Designing a nanobody against a SEL1-like repeat protein

The starting design is a nanobody of 125 residues, modelled against a mostly helical site on a SEL1-like repeat protein from Alphaproteobacteria.

Target sequence: MGCVDKELEAFVFERLSAARQGQKTALYDLGLLYSAGQGVEKNNIEAYKFFNLAARRGLKRAKVDLHDVSKIMKGTEIKEAKQKCKDWLHL

Starting nanobody: QVQLVESGGGSVQAGGSLRLSCAASGYTFRIKVMGWFRQAPGKEREGVAALMISMRFPYYADSVKGRFTVSLDNAKNTVYLQMNSLKPEDTALYYCAAAARLTSLPLSPSEYDYWGQGTQVTVSA

In silico complex, binder last:
């Protein structure tokens, strides 16, 4: 495991902590990381979820990325991502 | 449409320092990553450093780690490459590049959509 891999994994962990506190830029960064598979396994459902959560907190650029990722997702995947948004907000 | 303009190249003795700048203009709202690439005569273009813009998370080629630092001035839409402890093998044409998507391969030239014209760096022994 290289030093960059460890730094990126630690960065993802810190972003998750900040996202749990409702920080909209951390939510957005997680959306990007999941969409690209950086520090986490690529996952469009998680990317959709985090972009949506960031947009709900008023980060307008997240709406653009939410739209972009939705174009490559199945309806069932979007439904799952929306449920995960509800779960996130409820803990 | 995004335009990238590099500056700050020049000639320097080995052990010296240079700071390159890449000013981005146009529709920069969608830019997710900016990178620095270099090409020496007769060699393939190679990734040097990259920065995930929103996160300010840097990537470096092994050959430059500890010597080069990439950074962002978001107010000026400008990415910098601070090059310290320069060596003759760092001599190359340096390009700035940008992409509207994040990539798992931030040091790969094929992942980038927009390119500057390049700035020459020459390091003499």
């Amino acid at each position: 495991m290289g030093c960059v891999d460890k730094e990126l994994e630690a960065f993802v962990f810190e972003r998750l902590s900040a996202a749990r506190q409702g920080q909209k830029t951390a939510l957005y960064d997680l959306g990007l990381l999941y969409s690209a598979g950086q520090g986490v396994e690529k996952n469009n459902i998680e990317a959709y979820k985090f972009f949506n959560l960031a947009a709900r907190r008023g980060l307008k650029r997240a709406k653009v990325d939410l739209h972009d990722v939705s174009k490559i997702m199945k309806g069932t995947e979007i439904k799952e991502a929306k449920q995960k948004c509800k779960d996130w907000l409820h803990l | 449409q995004v335009q990238l303009v590099e500056s700050g190249g020049g000639s320097v003795q080995a052990g010296g320092s240079l700071r390159l700048s890449c000013a981005a203009s146009g529709y920069t709202f969608r830019i997710k990553v900016m990178g620095w690439f270099r090409q020496a005569p007769g060699k393939e273009r190679e990734g040097v450093a990259a920065l995930m813009i929103s996160m300010r998370f840097p990537y470096y080629a092994d050959s430059v780690k500890g010597r080069f630092t990439v950074s962002l001035d978001n107010a000026k839409n400008t990415v910098y490459l601070q090059m310290n402890s320069l060596k003759p093998e760092d001599t190359a044409l340096y390009y700035c590049a940008a992409a509207a998507r994040l990539t798992s391969l931030p040091l790969s030239p094929s992942e980038y959509d927009y390119w500057g014209q390049g700035t020459q760096v020459t390091v003499s022994a």

Numbering runs sequentially along each chain, without an antibody scheme. All structures and outcomes here come from computer prediction rather than laboratory measurement.

All three binding loops reach the target. In CDR1, Arg30 and Lys32 form salt bridges with target Asp68 and Asp65. In CDR2, Ser54 hydrogen-bonds to target Asp29, while Met55 and Phe57 cover a largely nonpolar patch around target Phe11. In CDR3, Leu102 rests on target Leu32 and Ala36. Each mutant is compared with the baseline, the best design so far.

1. Binder Tyr59, in CDR2, touches target Val4 and hydrogen-bonds to Gln38. What happens when Y59F removes its hydroxyl? Predicted affinity is higher, and the mutant becomes the baseline. Phe59 loses the bond but lies against both Val4 and Leu8, suggesting that a polar group is unnecessary beside these nonpolar target residues.

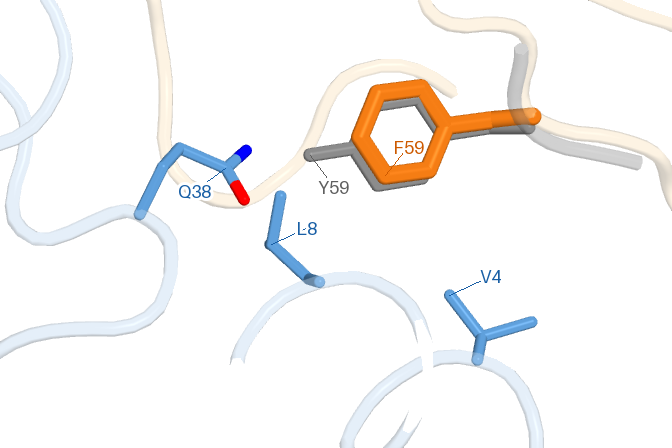
Y59F beside target Val4, Leu8 and Gln38, with the old side chain gray, the new one orange and target residues blue. Dashes in these pictures mark polar contacts in a single prediction; only those that persist from model to model count as bonds in the text.

2. Binder Phe57 lies against target Glu7, Leu8 and Phe11. How does the larger ring of F57W fare? The modelled interface is about as good as before, so the baseline stays. Trp57 meets the same residues, while binder Phe59 loses touch with target Val4. The patch seems to accept either aromatic ring.

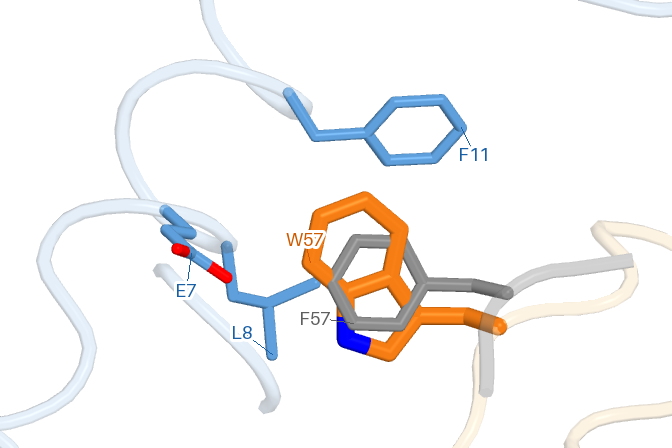
F57W with target Glu7, Leu8 and Phe11.

3. What does R30E + F57I do, reversing the binder charge paired with target Asp68 and replacing the ring over target Phe11? Predicted affinity is far lower, and the nanobody can no longer be placed reliably. Glutamate could repel Asp68, and isoleucine could cover too little surface, but their effects cannot be separated.

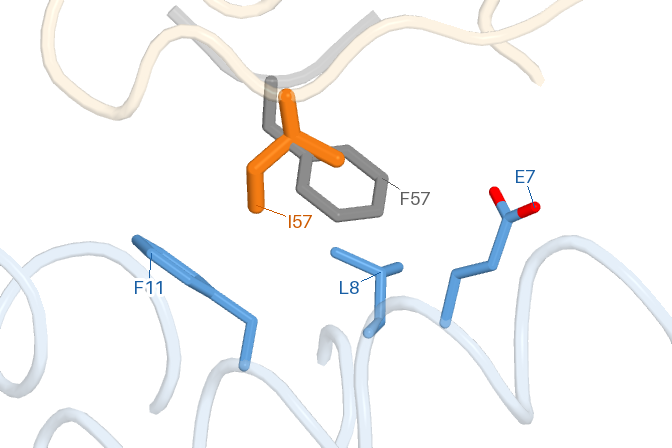
F57I with target Glu7, Leu8 and Phe11.

4. Binder Phe29, in CDR1, leans on target Arg61, while Tyr112, in CDR3, has no lasting target contact. Where does F29I + Y112V lead? The modelled interface improves, and both replacements are carried forward. Ile29 meets Arg61 and Val64, and Val112 stays clear of the target. Binder Arg30, Met52 and Leu102 gain contacts with target Val64, Leu8 and Leu33 respectively, though Phe59 leaves Leu8. Isoleucine may let the loops settle closer, but neither replacement is tested alone.

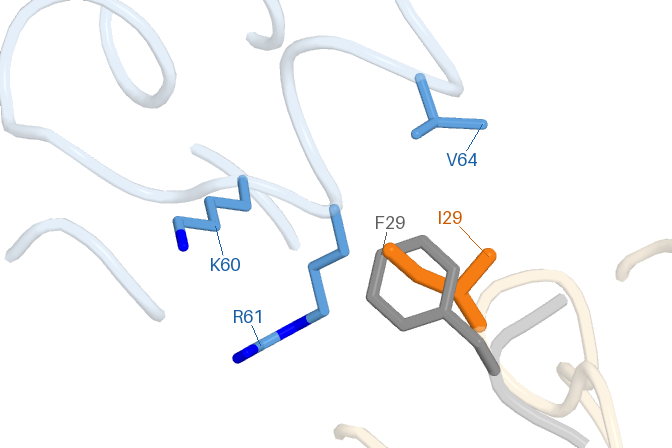
F29I with target Lys60, Arg61 and Val64.

5. Binder Leu105, in CDR3, makes no consistent contact with the target. Does reshaping it with L105I matter? Predicted affinity is essentially unchanged, and leucine stays. Ile105 reaches target Val4, but that peripheral contact apparently adds little.

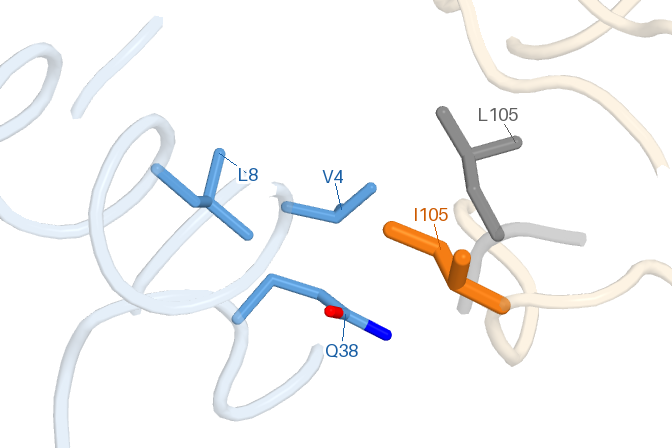
L105I with target Val4, Leu8 and Gln38.

6. And what of L105H, which puts a polar ring at that same position? The modelled interface deteriorates. His105 only grazes target Gln38. Binder Phe59 replaces Met52 against target Leu8, and the Ser104 backbone bonds to Gln38. These shifts do not clearly explain the loss, although the loop may prefer an aliphatic residue here.

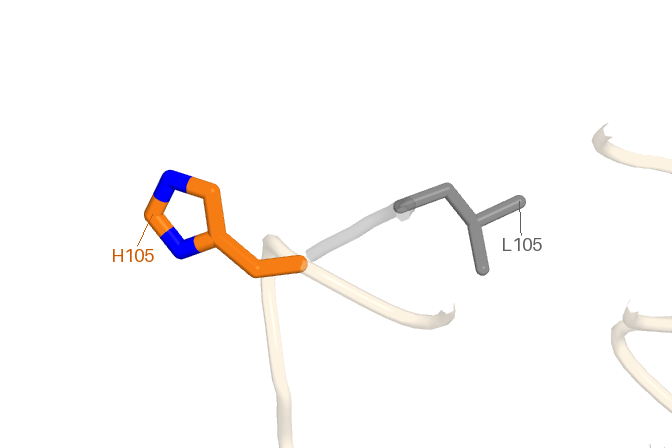
L105H, with the old binder laid onto the new pose and no target residue close enough to draw.

7. Binder Lys32 touches target Leu32 and pairs with Asp65, while binder Met55 nestles among target Phe11, Asp29, Leu32 and Leu33. What follows from enlarging both with K32R + M55F? Predicted affinity falls steeply, and no trustworthy binding position emerges. A rigid ring may not fit where flexible methionine does, though arginine could equally be responsible.

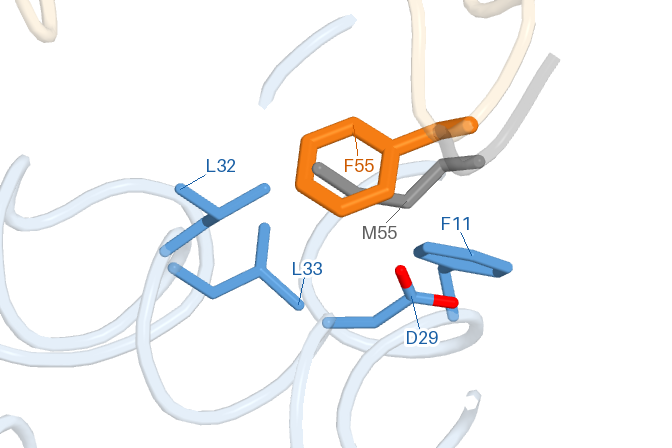
M55F with target Phe11, Asp29, Leu32 and Leu33.

8. How does K32R + E111S compare, again replacing the lysine paired with target Asp65, along with a CDR3 glutamate that has no regular target contact? The modelled interface deteriorates sharply. Arg32 keeps the salt bridge and bonds to target Tyr28, but leaves Leu32 and approaches the positively charged target Arg61. Ser111 remains out of contact. Other contacts rearrange, with binder Ile29 losing Arg61 and Leu102 losing Leu33. Charge repulsion is a plausible cause, and both arginine mutants fare poorly, but K32R is never isolated.

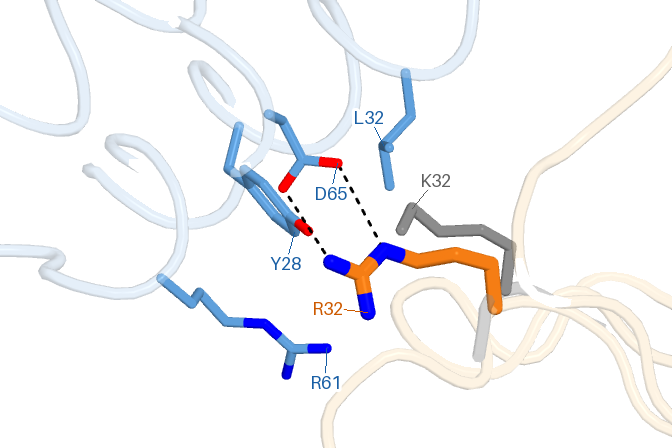
K32R with target Tyr28, Leu32, Arg61 and Asp65.

9. What happens when F57N puts a small amide in place of the binder ring covering target Glu7, Leu8 and Phe11? Predicted affinity is much lower. Asn57 holds none of these contacts, and nonpolar contacts by binder Met52, Phe59 and Leu102 are also lost. New backbone bonds from CDR1 to target Arg61 do not compensate. This patch probably needs a broad hydrophobic face.

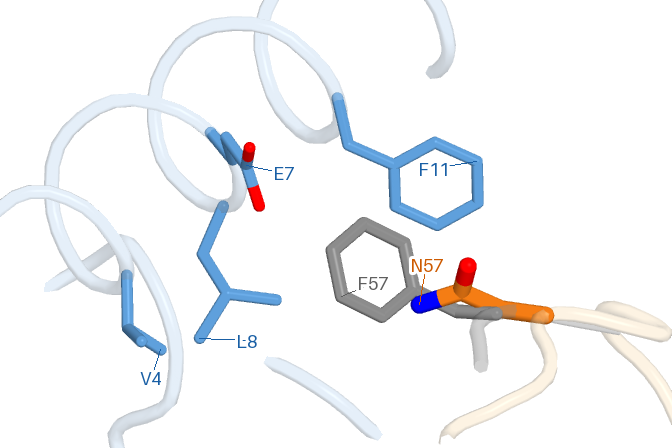
F57N with target Val4, Glu7, Leu8 and Phe11.

10. M55I keeps hydrophobic character amid target Phe11, Asp29, Leu32 and Leu33, but how does the change of shape play out? The modelled interface deteriorates greatly. Ile55 retains Phe11 and Asp29 but misses both leucines, and binder Leu102 also loses Leu33. Backbone bonds from CDR1 to target Arg61 again fail to compensate. Methionine's long, unbranched chain probably reaches where isoleucine cannot.

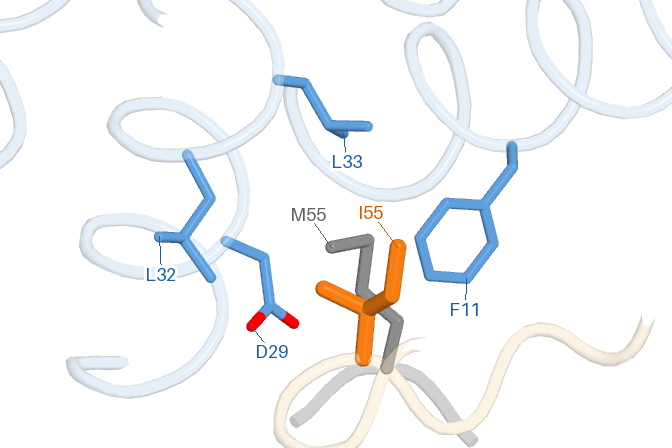
M55I with target Phe11, Asp29, Leu32 and Leu33.

11. Binder Tyr27, in CDR1, brushes target Val64, while Leu102 sits against target Leu32, Leu33 and Ala36. What comes of Y27L + L102S? Predicted affinity is far lower. Neither new residue keeps a stable target contact. Losing the leucine's nonpolar packing is the likelier cause, since the tyrosine makes so little contact, but the pairing leaves this unproven.

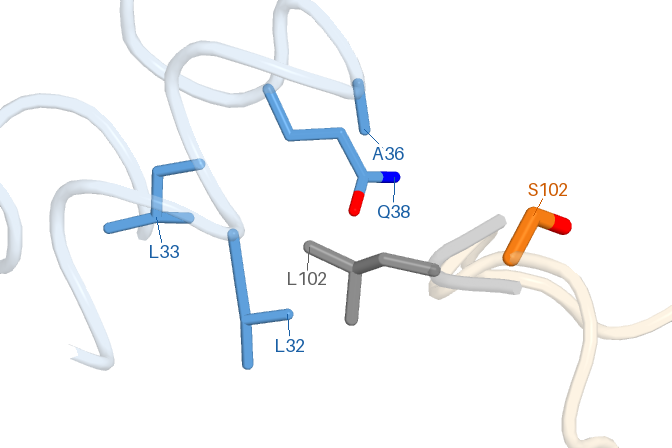
L102S with target Leu32, Leu33, Ala36 and Gln38.

12. Binder Ser54 rests against target Tyr28 and hydrogen-bonds to Asp29. How does another polar side chain do, in S54N? Predicted affinity is lower. Asn54 touches Tyr28 and Leu32 but loses the bond. Serine's short hydroxyl seems better placed to meet the aspartate.

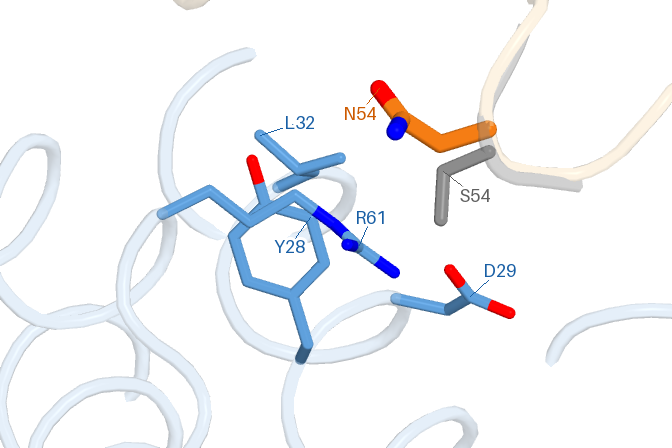
S54N with target Tyr28, Asp29, Leu32 and Arg61.

13. Binder Phe57 still covers target Glu7, Leu8 and Phe11, and Phe59 touches target Val4. What if F57W + F59G enlarges one ring and removes the other? The modelled interface improves, making this mutant the baseline. Trp57 keeps the same partners, and Gly59 has no persistent contact. Binder Ile29 gains target Lys60, while Met52 loses Leu8. Since F57W alone is neutral on an earlier baseline, glycine may give tryptophan room or let the loop adjust, though the contacts do not settle this.

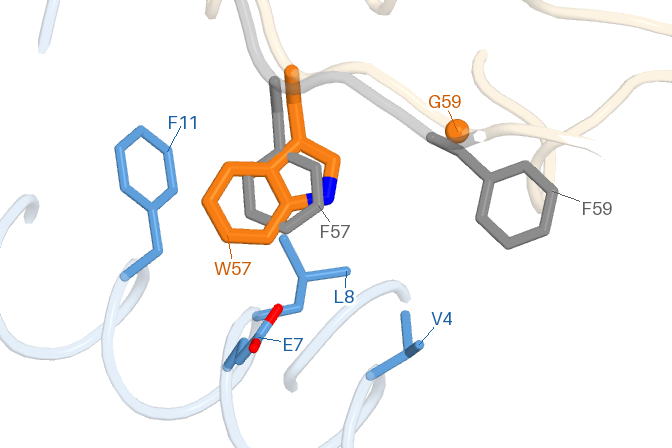
F57W + F59G with target Val4, Glu7, Leu8 and Phe11.

14. Binder Ile31, in CDR1, only skims target Arg61. What is the effect of shortening it with I31V? The modelled interface holds about level, and isoleucine stays. Val31 makes the same faint contact, so the missing methyl group probably contributes little.

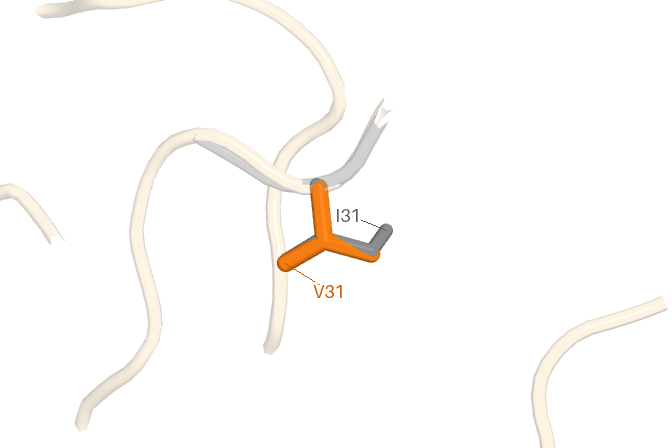
I31V, with no target residue close enough to draw.

15. Binder Ile29 now lies along target Lys60, Arg61 and Val64, with a backbone bond to Arg61, and Ser104 hydrogen-bonds to target Gln38. How does I29D + S104L fare? Predicted affinity is lower. Asp29 of the binder forms no salt bridge and only brushes Arg61 and Val64, while Leu104 touches Gln38 without bonding. The basic target residues may offer their carbon chains more readily than their charges, but either replacement could explain the loss.

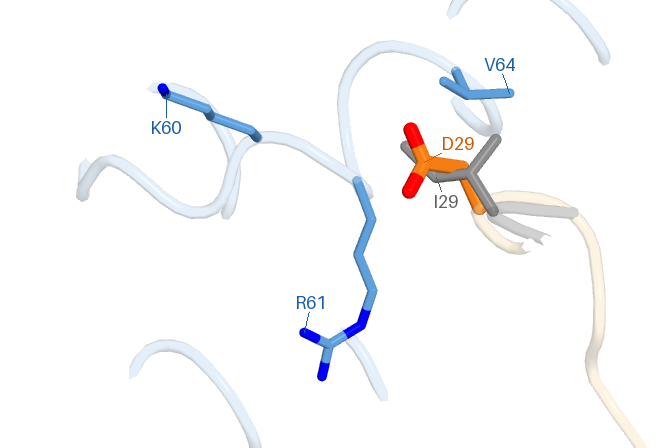
I29D with target Lys60, Arg61 and Val64.

16. Binder Trp57 covers target Glu7, Leu8 and Phe11, and Leu102 meets target Leu32, Leu33, Ala36 and Gln38. What results when W57I + L102W moves the large ring from CDR2 to CDR3? The modelled interface deteriorates severely. Ile57 keeps only a glancing contact with Leu8, and Trp102 loses Leu32, which binder Met52 picks up. The bond to Gln38 passes from Ser104 to the Thr103 backbone. Uncovering the Phe11 patch fits the other results at position 57, although Trp102 may share the blame.

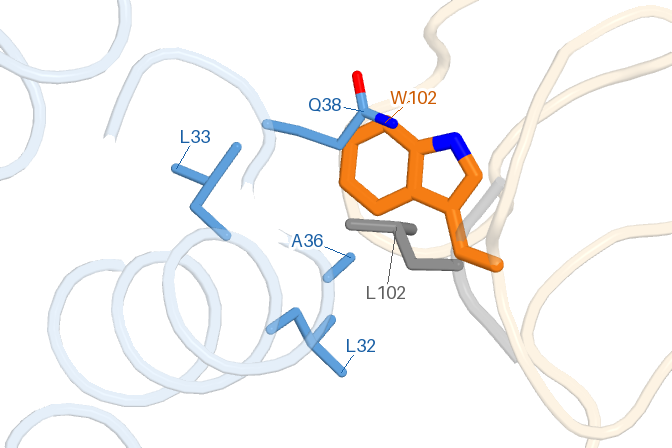
L102W with target Leu32, Leu33, Ala36 and Gln38.

The best design overall is mutant 13, which differs from the start by F29I + F57W + Y59G + Y112V. Its predicted affinity is far higher than the starting design's, and its interface is modelled with confidence.

Final nanobody: QVQLVESGGGSVQAGGSLRLSCAASGYTIRIKVMGWFRQAPGKEREGVAALMISMRWPGYADSVKGRFTVSLDNAKNTVYLQMNSLKPEDTALYYCAAAARLTSLPLSPSEVDYWGQGTQVTVSA

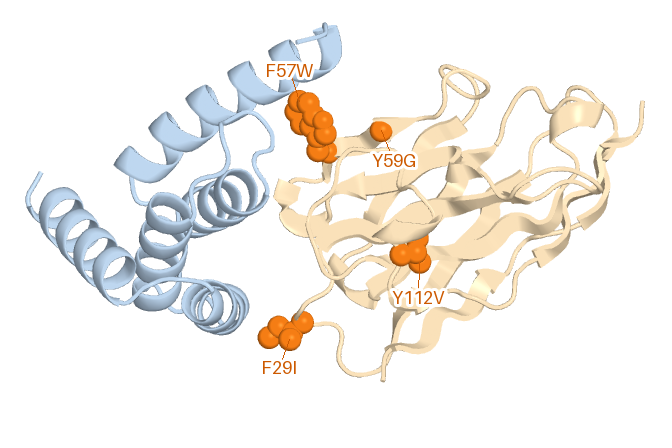
The final complex, with the target pale blue, the binder pale orange and side chains that differ from the start as orange spheres.

The predictions favor a binder that covers this target's nonpolar surface with well-fitted side chains. The clearest preferences are an aromatic ring at binder position 57, over target Leu8 and Phe11, and methionine at 55, reaching target Leu32 and Leu33. Serine at 54 supplies a hydrogen bond to target Asp29. Evidence from paired replacements also favors leucine at 102, isoleucine at 29, serine at 104 beside target Gln38, and Arg30 and Lys32 opposite target Asp68 and Asp65. Position 59 needs no side chain alongside Trp57, and positions 31 and 105 tolerate modest aliphatic changes.

The predictions disfavor nonaromatic residues at 57, branching at 55, asparagine at 54 and histidine at 105. Less certainly, they warn against acidic residues at 29 or 30, arginine at 32 near target Arg61, and a much smaller or larger residue at 102.